The starting design was an 81-residue helical minibinder that laid its second helix across the target, a CBM-cenC domain-containing protein from Rhizobium album, with the first and third helices reaching neighbouring loops. All structures and outcomes here are a model's predictions, and none has been checked by experiment.

Target sequence: MILPGFPVPLLKGPGFNYSGTFASDRDGWTQVSGGFAQTTTADAVRTSPGGCQMATASSGSVNGEGQYTIPAARAGGCHIDVSFWHRAVNSVGSGNNVVLRYRIAAGSWVTLASISSNAVTSWAQMSGGFDNPGNNDVTISIVLSGPASVDARFIDDWSIVGTPL

Starting design: SLDEELRRMTDHELDLLYGALENTIDSLEARLKRAQEIVASPGSRGPEDRAEADRTSAELPDIEVALLKVKGDQAQVAAAR

Along the binder's second helix, His12 reached target Asp43, Glu13 met the target loop at Asn90 and Ser91, and Ala20 faced target Gln53. The first helix rested on target Val92 and Val150, and the third on target Ser58, Val62 and Val150. Mutations below are all in the binder, and each design was built from and compared with the running best, initially this one.

The first design combined Asn23 to His with Ser27 to Lys, both in the second helix. Asn23 had rested on target Ala37, and Ser27 had hydrogen-bonded to target Arg26. Predicted affinity fell. His23 kept the alanine contact, while Lys27 turned to target Gln31 and its backbone, possibly because a positive side chain makes a poor partner for arginine.

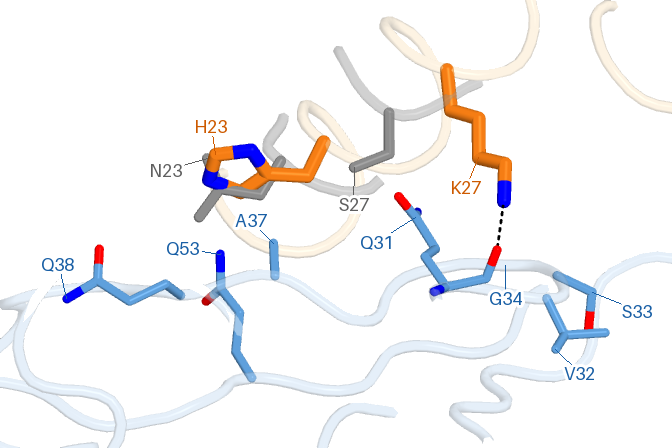
Asn23 to His and Ser27 to Lys near target Gln31 and Ala37, with old side chains gray, new ones orange and target residues blue. In every panel, a dashed line is a polar contact in that particular model; the text counts only contacts that most of the models share.

Next came Glu13 to Asp and Leu16 to Phe. Glu13 had touched target Asn90 and hydrogen-bonded to the backbone of Ser91, while Leu16 lay against target Asp43, Val89 and Phe154. The pair was predicted to be severely damaging, and no reliable binding pose emerged. Aspartate may have fallen short of the loop, or phenylalanine may have crowded the site.

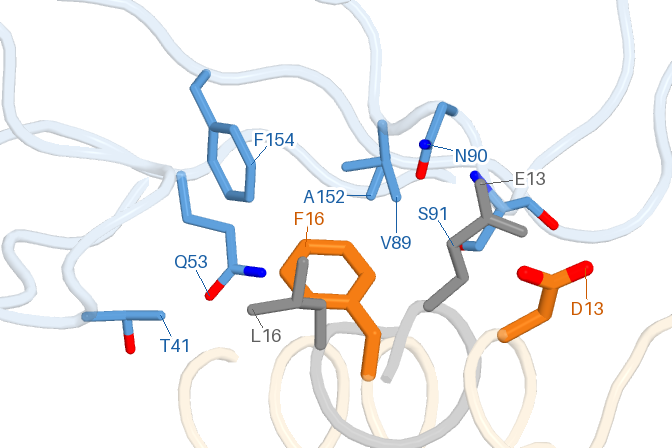
Glu13 to Asp and Leu16 to Phe beside target Val89, Asn90, Ser91 and Phe154.

Another design paired Glu13 to Tyr with Met9 to Ile. Met9, in the link between the first two helices, had lain on target Asn90 and Val92, beside Glu13's contacts. Predicted affinity fell sharply, and the binder could not be placed with confidence. Losing the carboxylate and introducing a stiffer, branched side chain were both plausible causes.

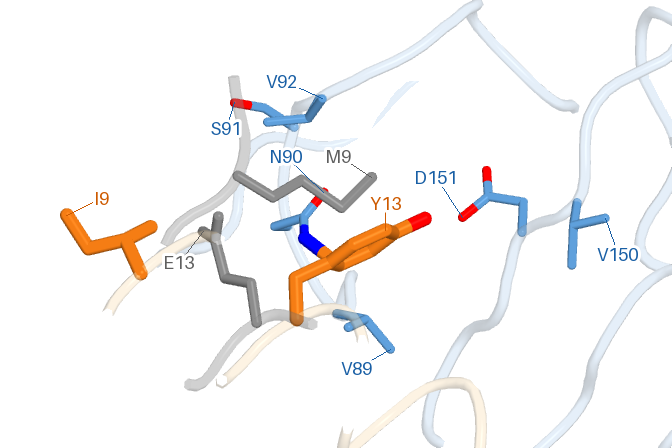
Met9 to Ile and Glu13 to Tyr at target Asn90, Ser91 and Val92.

Glu5 to Leu, in the first helix, was tried with Met9 to Leu. Both original residues had touched target Val92, and Met9 also Asn90. The mutations were predicted to be tolerated, with no clear gain, so the start remained the running best. The leucines kept the same partners, suggesting that ordinary nonpolar packing sufficed here.

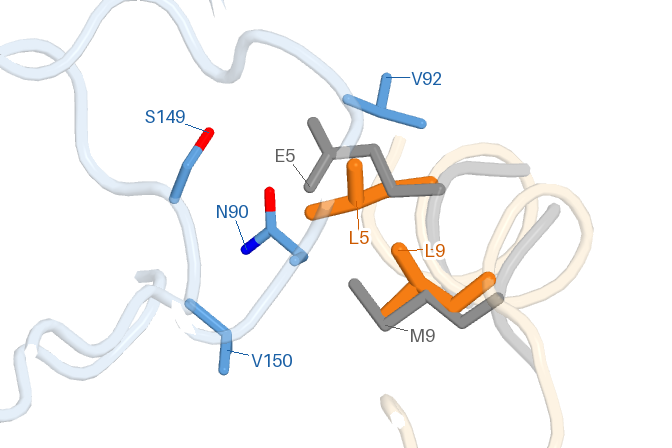
Glu5 to Leu and Met9 to Leu near target Asn90 and Val92.

Glu5 to Ile then accompanied Ala20 to Val, altering the residues against target Val92 and Gln53, respectively. Predicted affinity rose, making this the running best. Ile5 stayed on Val92, while Val20 added target Ala152 and Phe154, and its backbone hydrogen-bonded to Gln53. Valine probably filled space that alanine had left empty, although binder Leu16, Asn23 and Thr24 lost some packing and Ile5 may share the credit.

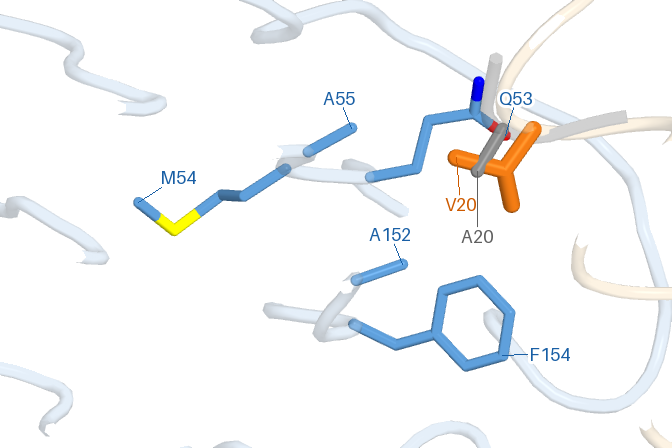
Ala20 to Val among target Gln53, Ala152 and Phe154.

Leu2 to Phe and Ala66 to Asp changed the flanking helices, where Leu2 had met target Ser149 and Val150, and Ala66 target Val62. Predicted affinity was essentially unchanged, and neither mutation was kept. Phe2 retained only Val150, and Asp66 still touched Val62, so these edges seemed fairly permissive.

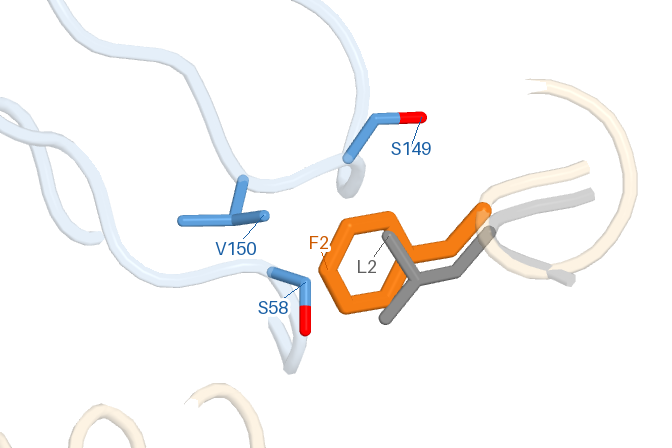
Leu2 to Phe near target Ser149 and Val150.

Ile5 to Val shortened the side chain on target Val92, while Glu13 to Leu replaced the hydrogen-bonding partner of target Ser91. This design was expected to reduce affinity greatly and had no dependable pose. Leucine's side chain cannot accept a hydrogen bond, which made Glu13 the likelier source of trouble.

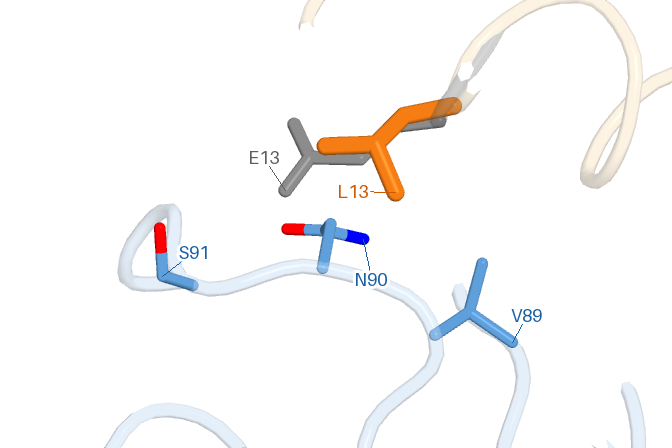
Glu13 to Leu, overlaid on the earlier pose beside target Val89, Asn90 and Ser91.

Met9 to Glu was made alone, at a residue then resting on target Asn90. Predicted affinity dropped steeply, and the model found no convincing complex. Since leucine had been accepted here, the position probably needed a nonpolar side chain, and a new negative charge near binder Glu13 may have added to the cost.

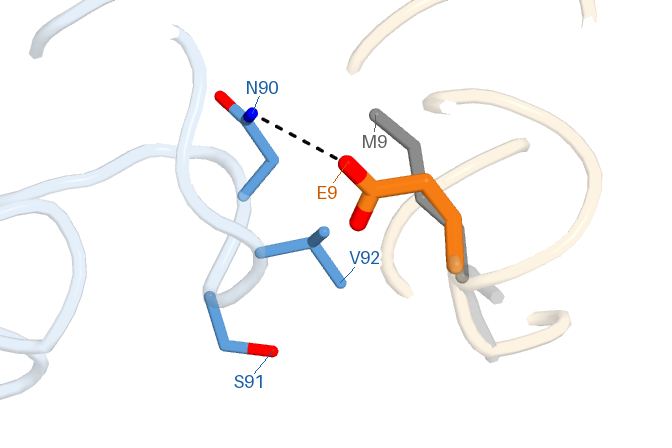
Met9 to Glu next to target Asn90, Ser91 and Val92.

Met9 to Leu returned, now with Ala66 to Leu, at positions touching target Asn90 and Val62, respectively. The combination was expected to reduce affinity. Leu9 touched target Asn90 and Val92, and Leu66 stayed on Val62, so the contacts offered no explanation. Leu9's earlier acceptance pointed tentatively to Leu66, though the surrounding sequence had changed.

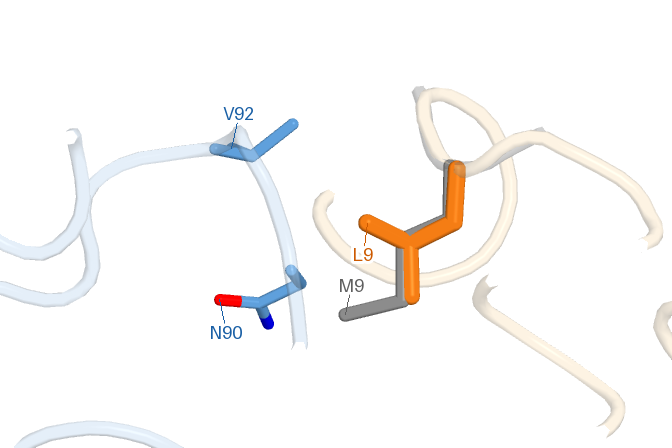
Met9 to Leu against target Asn90 and Val92.

Val20 to Tyr was combined with Asp73 to Arg. Val20 had nestled among target Gln53, Ala152 and Phe154, while Asp73, in the third helix, had touched target Val150 and hydrogen-bonded to the backbone of Ser58. The result was predicted to be highly damaging, with no trustworthy pose. Either large side chain could have pushed the binder off the surface.

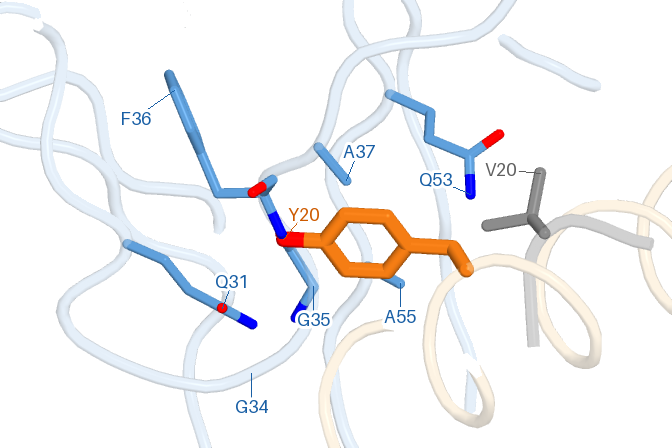
Val20 to Tyr, overlaid on the earlier pose near target Gly35, Ala37, Gln53 and Ala55.

His12 to Arg came with Asp26 to Lys, both in the second helix. His12 had hydrogen-bonded to target Asp43, whereas Asp26 had no lasting target contact. This pair was expected to enhance affinity and became the running best. Arg12 formed a salt bridge with Asp43, the likely benefit, since arginine is more reliably charged than histidine. Lys26 also made no stable contact, though an indirect contribution remained possible.

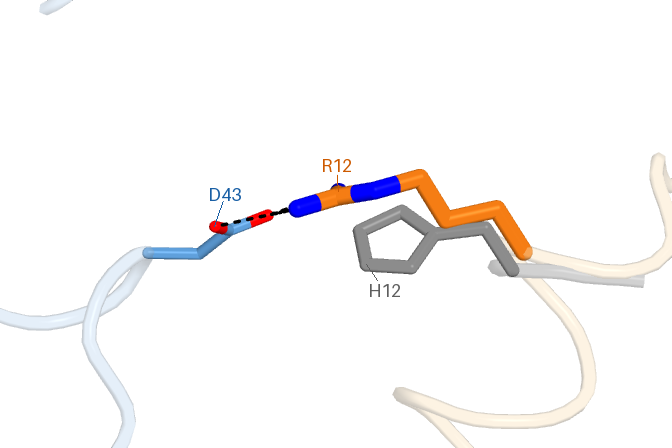
His12 to Arg facing target Asp43.

In the third helix, Val70 to Met was paired with Asp73 to Leu. Val70 had only grazed target Ala57, while Asp73 had touched target Ala57 and Val150 and hydrogen-bonded to Ser58. The design was predicted to be advantageous and took over as the running best. Met70 spread across target Gly34, Ala55 and Ala57, and Leu73 kept Ala57 and Val150 without the hydrogen bonds. Binder Thr24 also gained a hydrogen bond to target Gln53, though Val20 and Leu21 lost some packing. Covering this nonpolar patch apparently outweighed the losses.

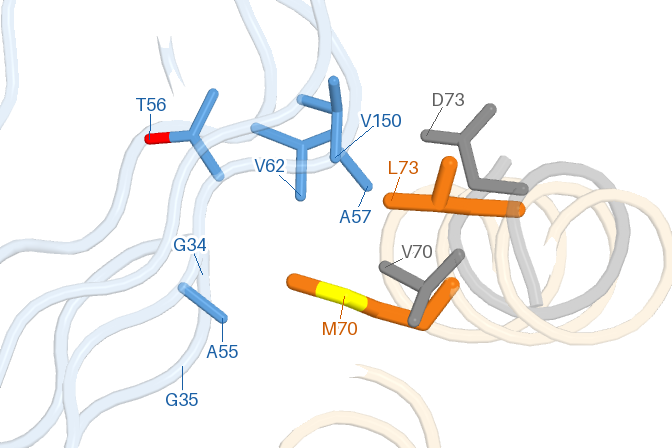
Val70 to Met and Asp73 to Leu over target Gly34, Ala55, Ala57 and Val150.

Ile5 to Glu and Val20 to Ala restored two starting residues. Ile5 now lay on target Val150, and Val20 on target Gln53 and Phe154. Predicted affinity fell a long way. Glu5 merely brushed target Val92, Ala20 lost Phe154 and the hydrogen bond to Gln53, and binder Asn23 lost its hydrogen bond to target Gln38. The nonpolar pair apparently helped to seat its neighbours as well.

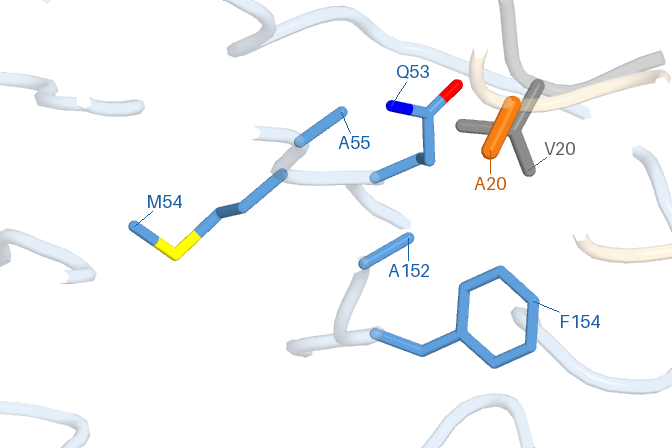
Val20 to Ala near target Gln53, Ala152 and Phe154.

Leu16 to Val and Arg31 to Leu altered separate parts of the second helix. Leu16 had leaned on target Asp43, and Arg31 had hydrogen-bonded to the backbone of target Val32. These mutations were expected to reduce affinity substantially. Val16 touched target Phe154 instead, Leu31 scarcely reached target Gln31, and binder Lys69 and Met70 lost contacts. The missing hydrogen bond and valine's poorer fit to a helix could both have mattered.

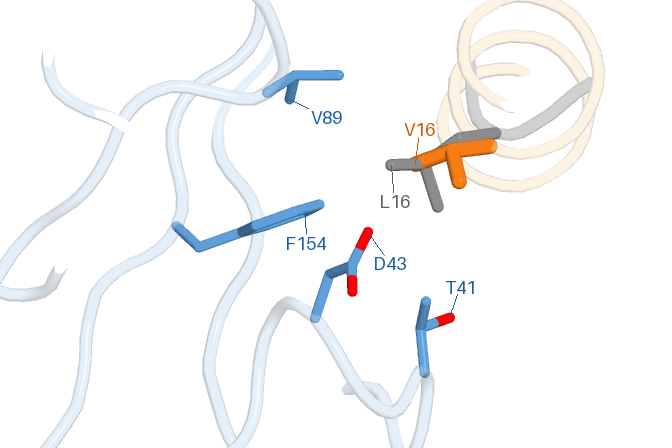
Leu16 to Val among target Thr41, Asp43, Val89 and Phe154.

Glu13 to Asp was then paired with Val20 to Thr. Glu13 had been engaging target Asn90 and Ser91, and Val20 target Gln53 and Phe154. Predicted affinity plunged, leaving no credible pose. Although both mutations look conservative, one shortened a hydrogen-bonding side chain and the other put a hydroxyl into a packing site, and either could have been responsible.

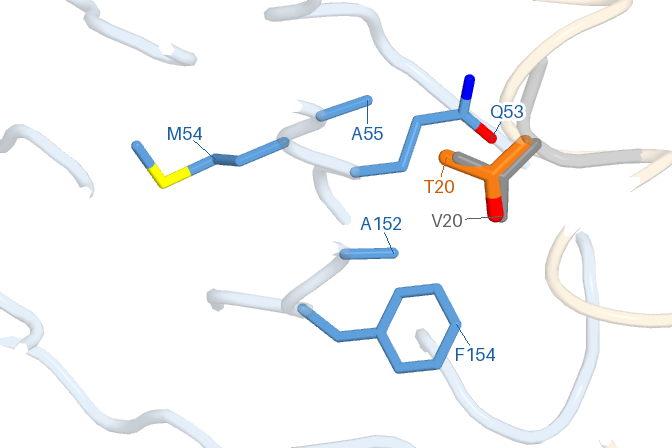
Val20 to Thr, overlaid on the earlier pose beside target Gln53, Ala152 and Phe154.

Val20 to Ala was also tried with Leu73 to Glu, changing the side chains on target Gln53 and Phe154 and on target Ala57 and Val150. This was predicted to be very damaging. Ala20 kept its backbone hydrogen bond to Gln53 but lost its packing. Glu73 retained leucine's partners and hydrogen-bonded to target Ser58, which apparently could not offset a smaller central residue and a charge on a nonpolar patch.

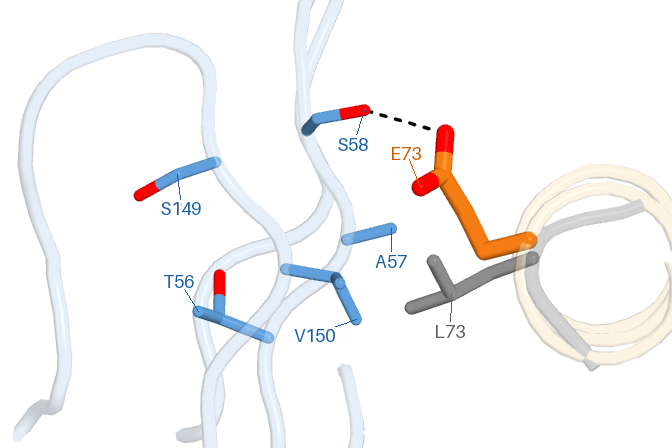
Leu73 to Glu near target Ala57, Ser58 and Val150.

Arg12 to Glu and Asn23 to Gln changed two polar contacts. Arg12 had paired with target Asp43, and Asn23 had hydrogen-bonded to target Gln53 and the backbone of Gln38. Predicted affinity fell heavily, and the pose became uncertain. Repulsion between Glu12 and Asp43 was the obvious suspect, though the longer glutamine may also have fitted badly.

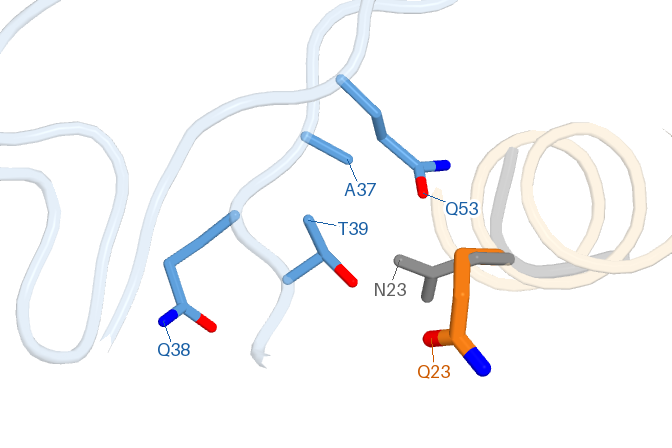
Asn23 to Gln, overlaid on the earlier pose near target Ala37, Gln38 and Gln53.

Leu2 to Thr was made on its own, where the first helix met target Val150. Predicted affinity rose, and the mutation was kept. Thr2 still touched Val150, while binder Ile5 gained target Ser94, binder Lys69 gained target Ala57, and binder Leu17 lost Val150. The smaller residue may have let the helices settle differently, but the contacts gave no clear reason.

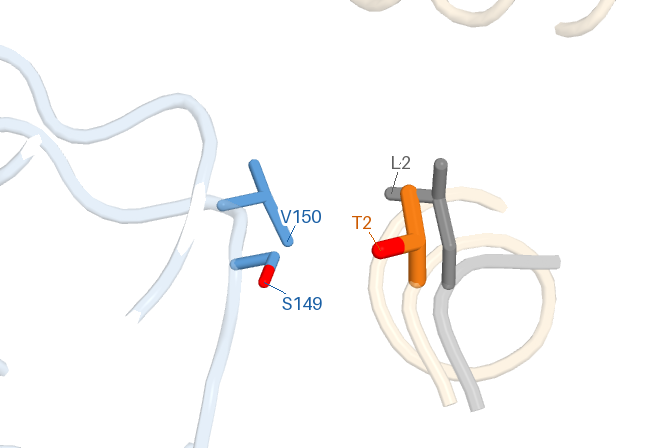
Leu2 to Thr beside target Ser149 and Val150.

That design was the best overall, with a confidently modelled interface and predicted affinity far above the start's. It carried Leu2 to Thr, Glu5 to Ile, His12 to Arg, Ala20 to Val, Asp26 to Lys, Val70 to Met and Asp73 to Leu.

Final design: STDEILRRMTDRELDLLYGVLENTIKSLEARLKRAQEIVASPGSRGPEDRAEADRTSAELPDIEVALLKMKGLQAQVAAAR

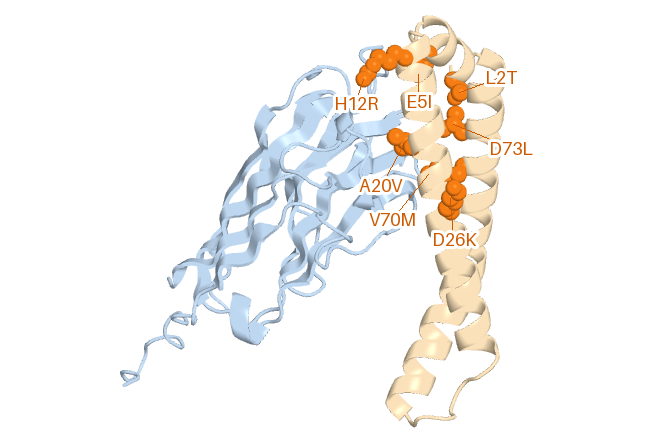
The final complex, with the target pale blue, the binder pale orange and side chains that differ from the start as orange spheres.

For this target, the predictions favored nonpolar packing framed by well-placed polar contacts. The packing came from a compact valine at binder position 20 against target Gln53 and Phe154, Met70 and Leu73 over target Ala55, Ala57 and Val150, and Ile5 and Met9 by target Val92. Threonine was preferred to leucine at position 2. The favored polar contacts were a positive residue at binder position 12 facing target Asp43, and Glu13 reaching target Ser91. Binder Leu16, Asn23, Ser27 and Arg31 also looked worth preserving.

The predictions argued against replacing Glu13, since every design that did so lost a reliable pose, and against glutamate at binder positions 9, 12 or 73. They also disfavored shrinking, greatly enlarging or adding polarity to Val20. Most of these preferences came from paired mutations, and only the gain from Thr2 and the penalty from Glu9 were seen in isolation.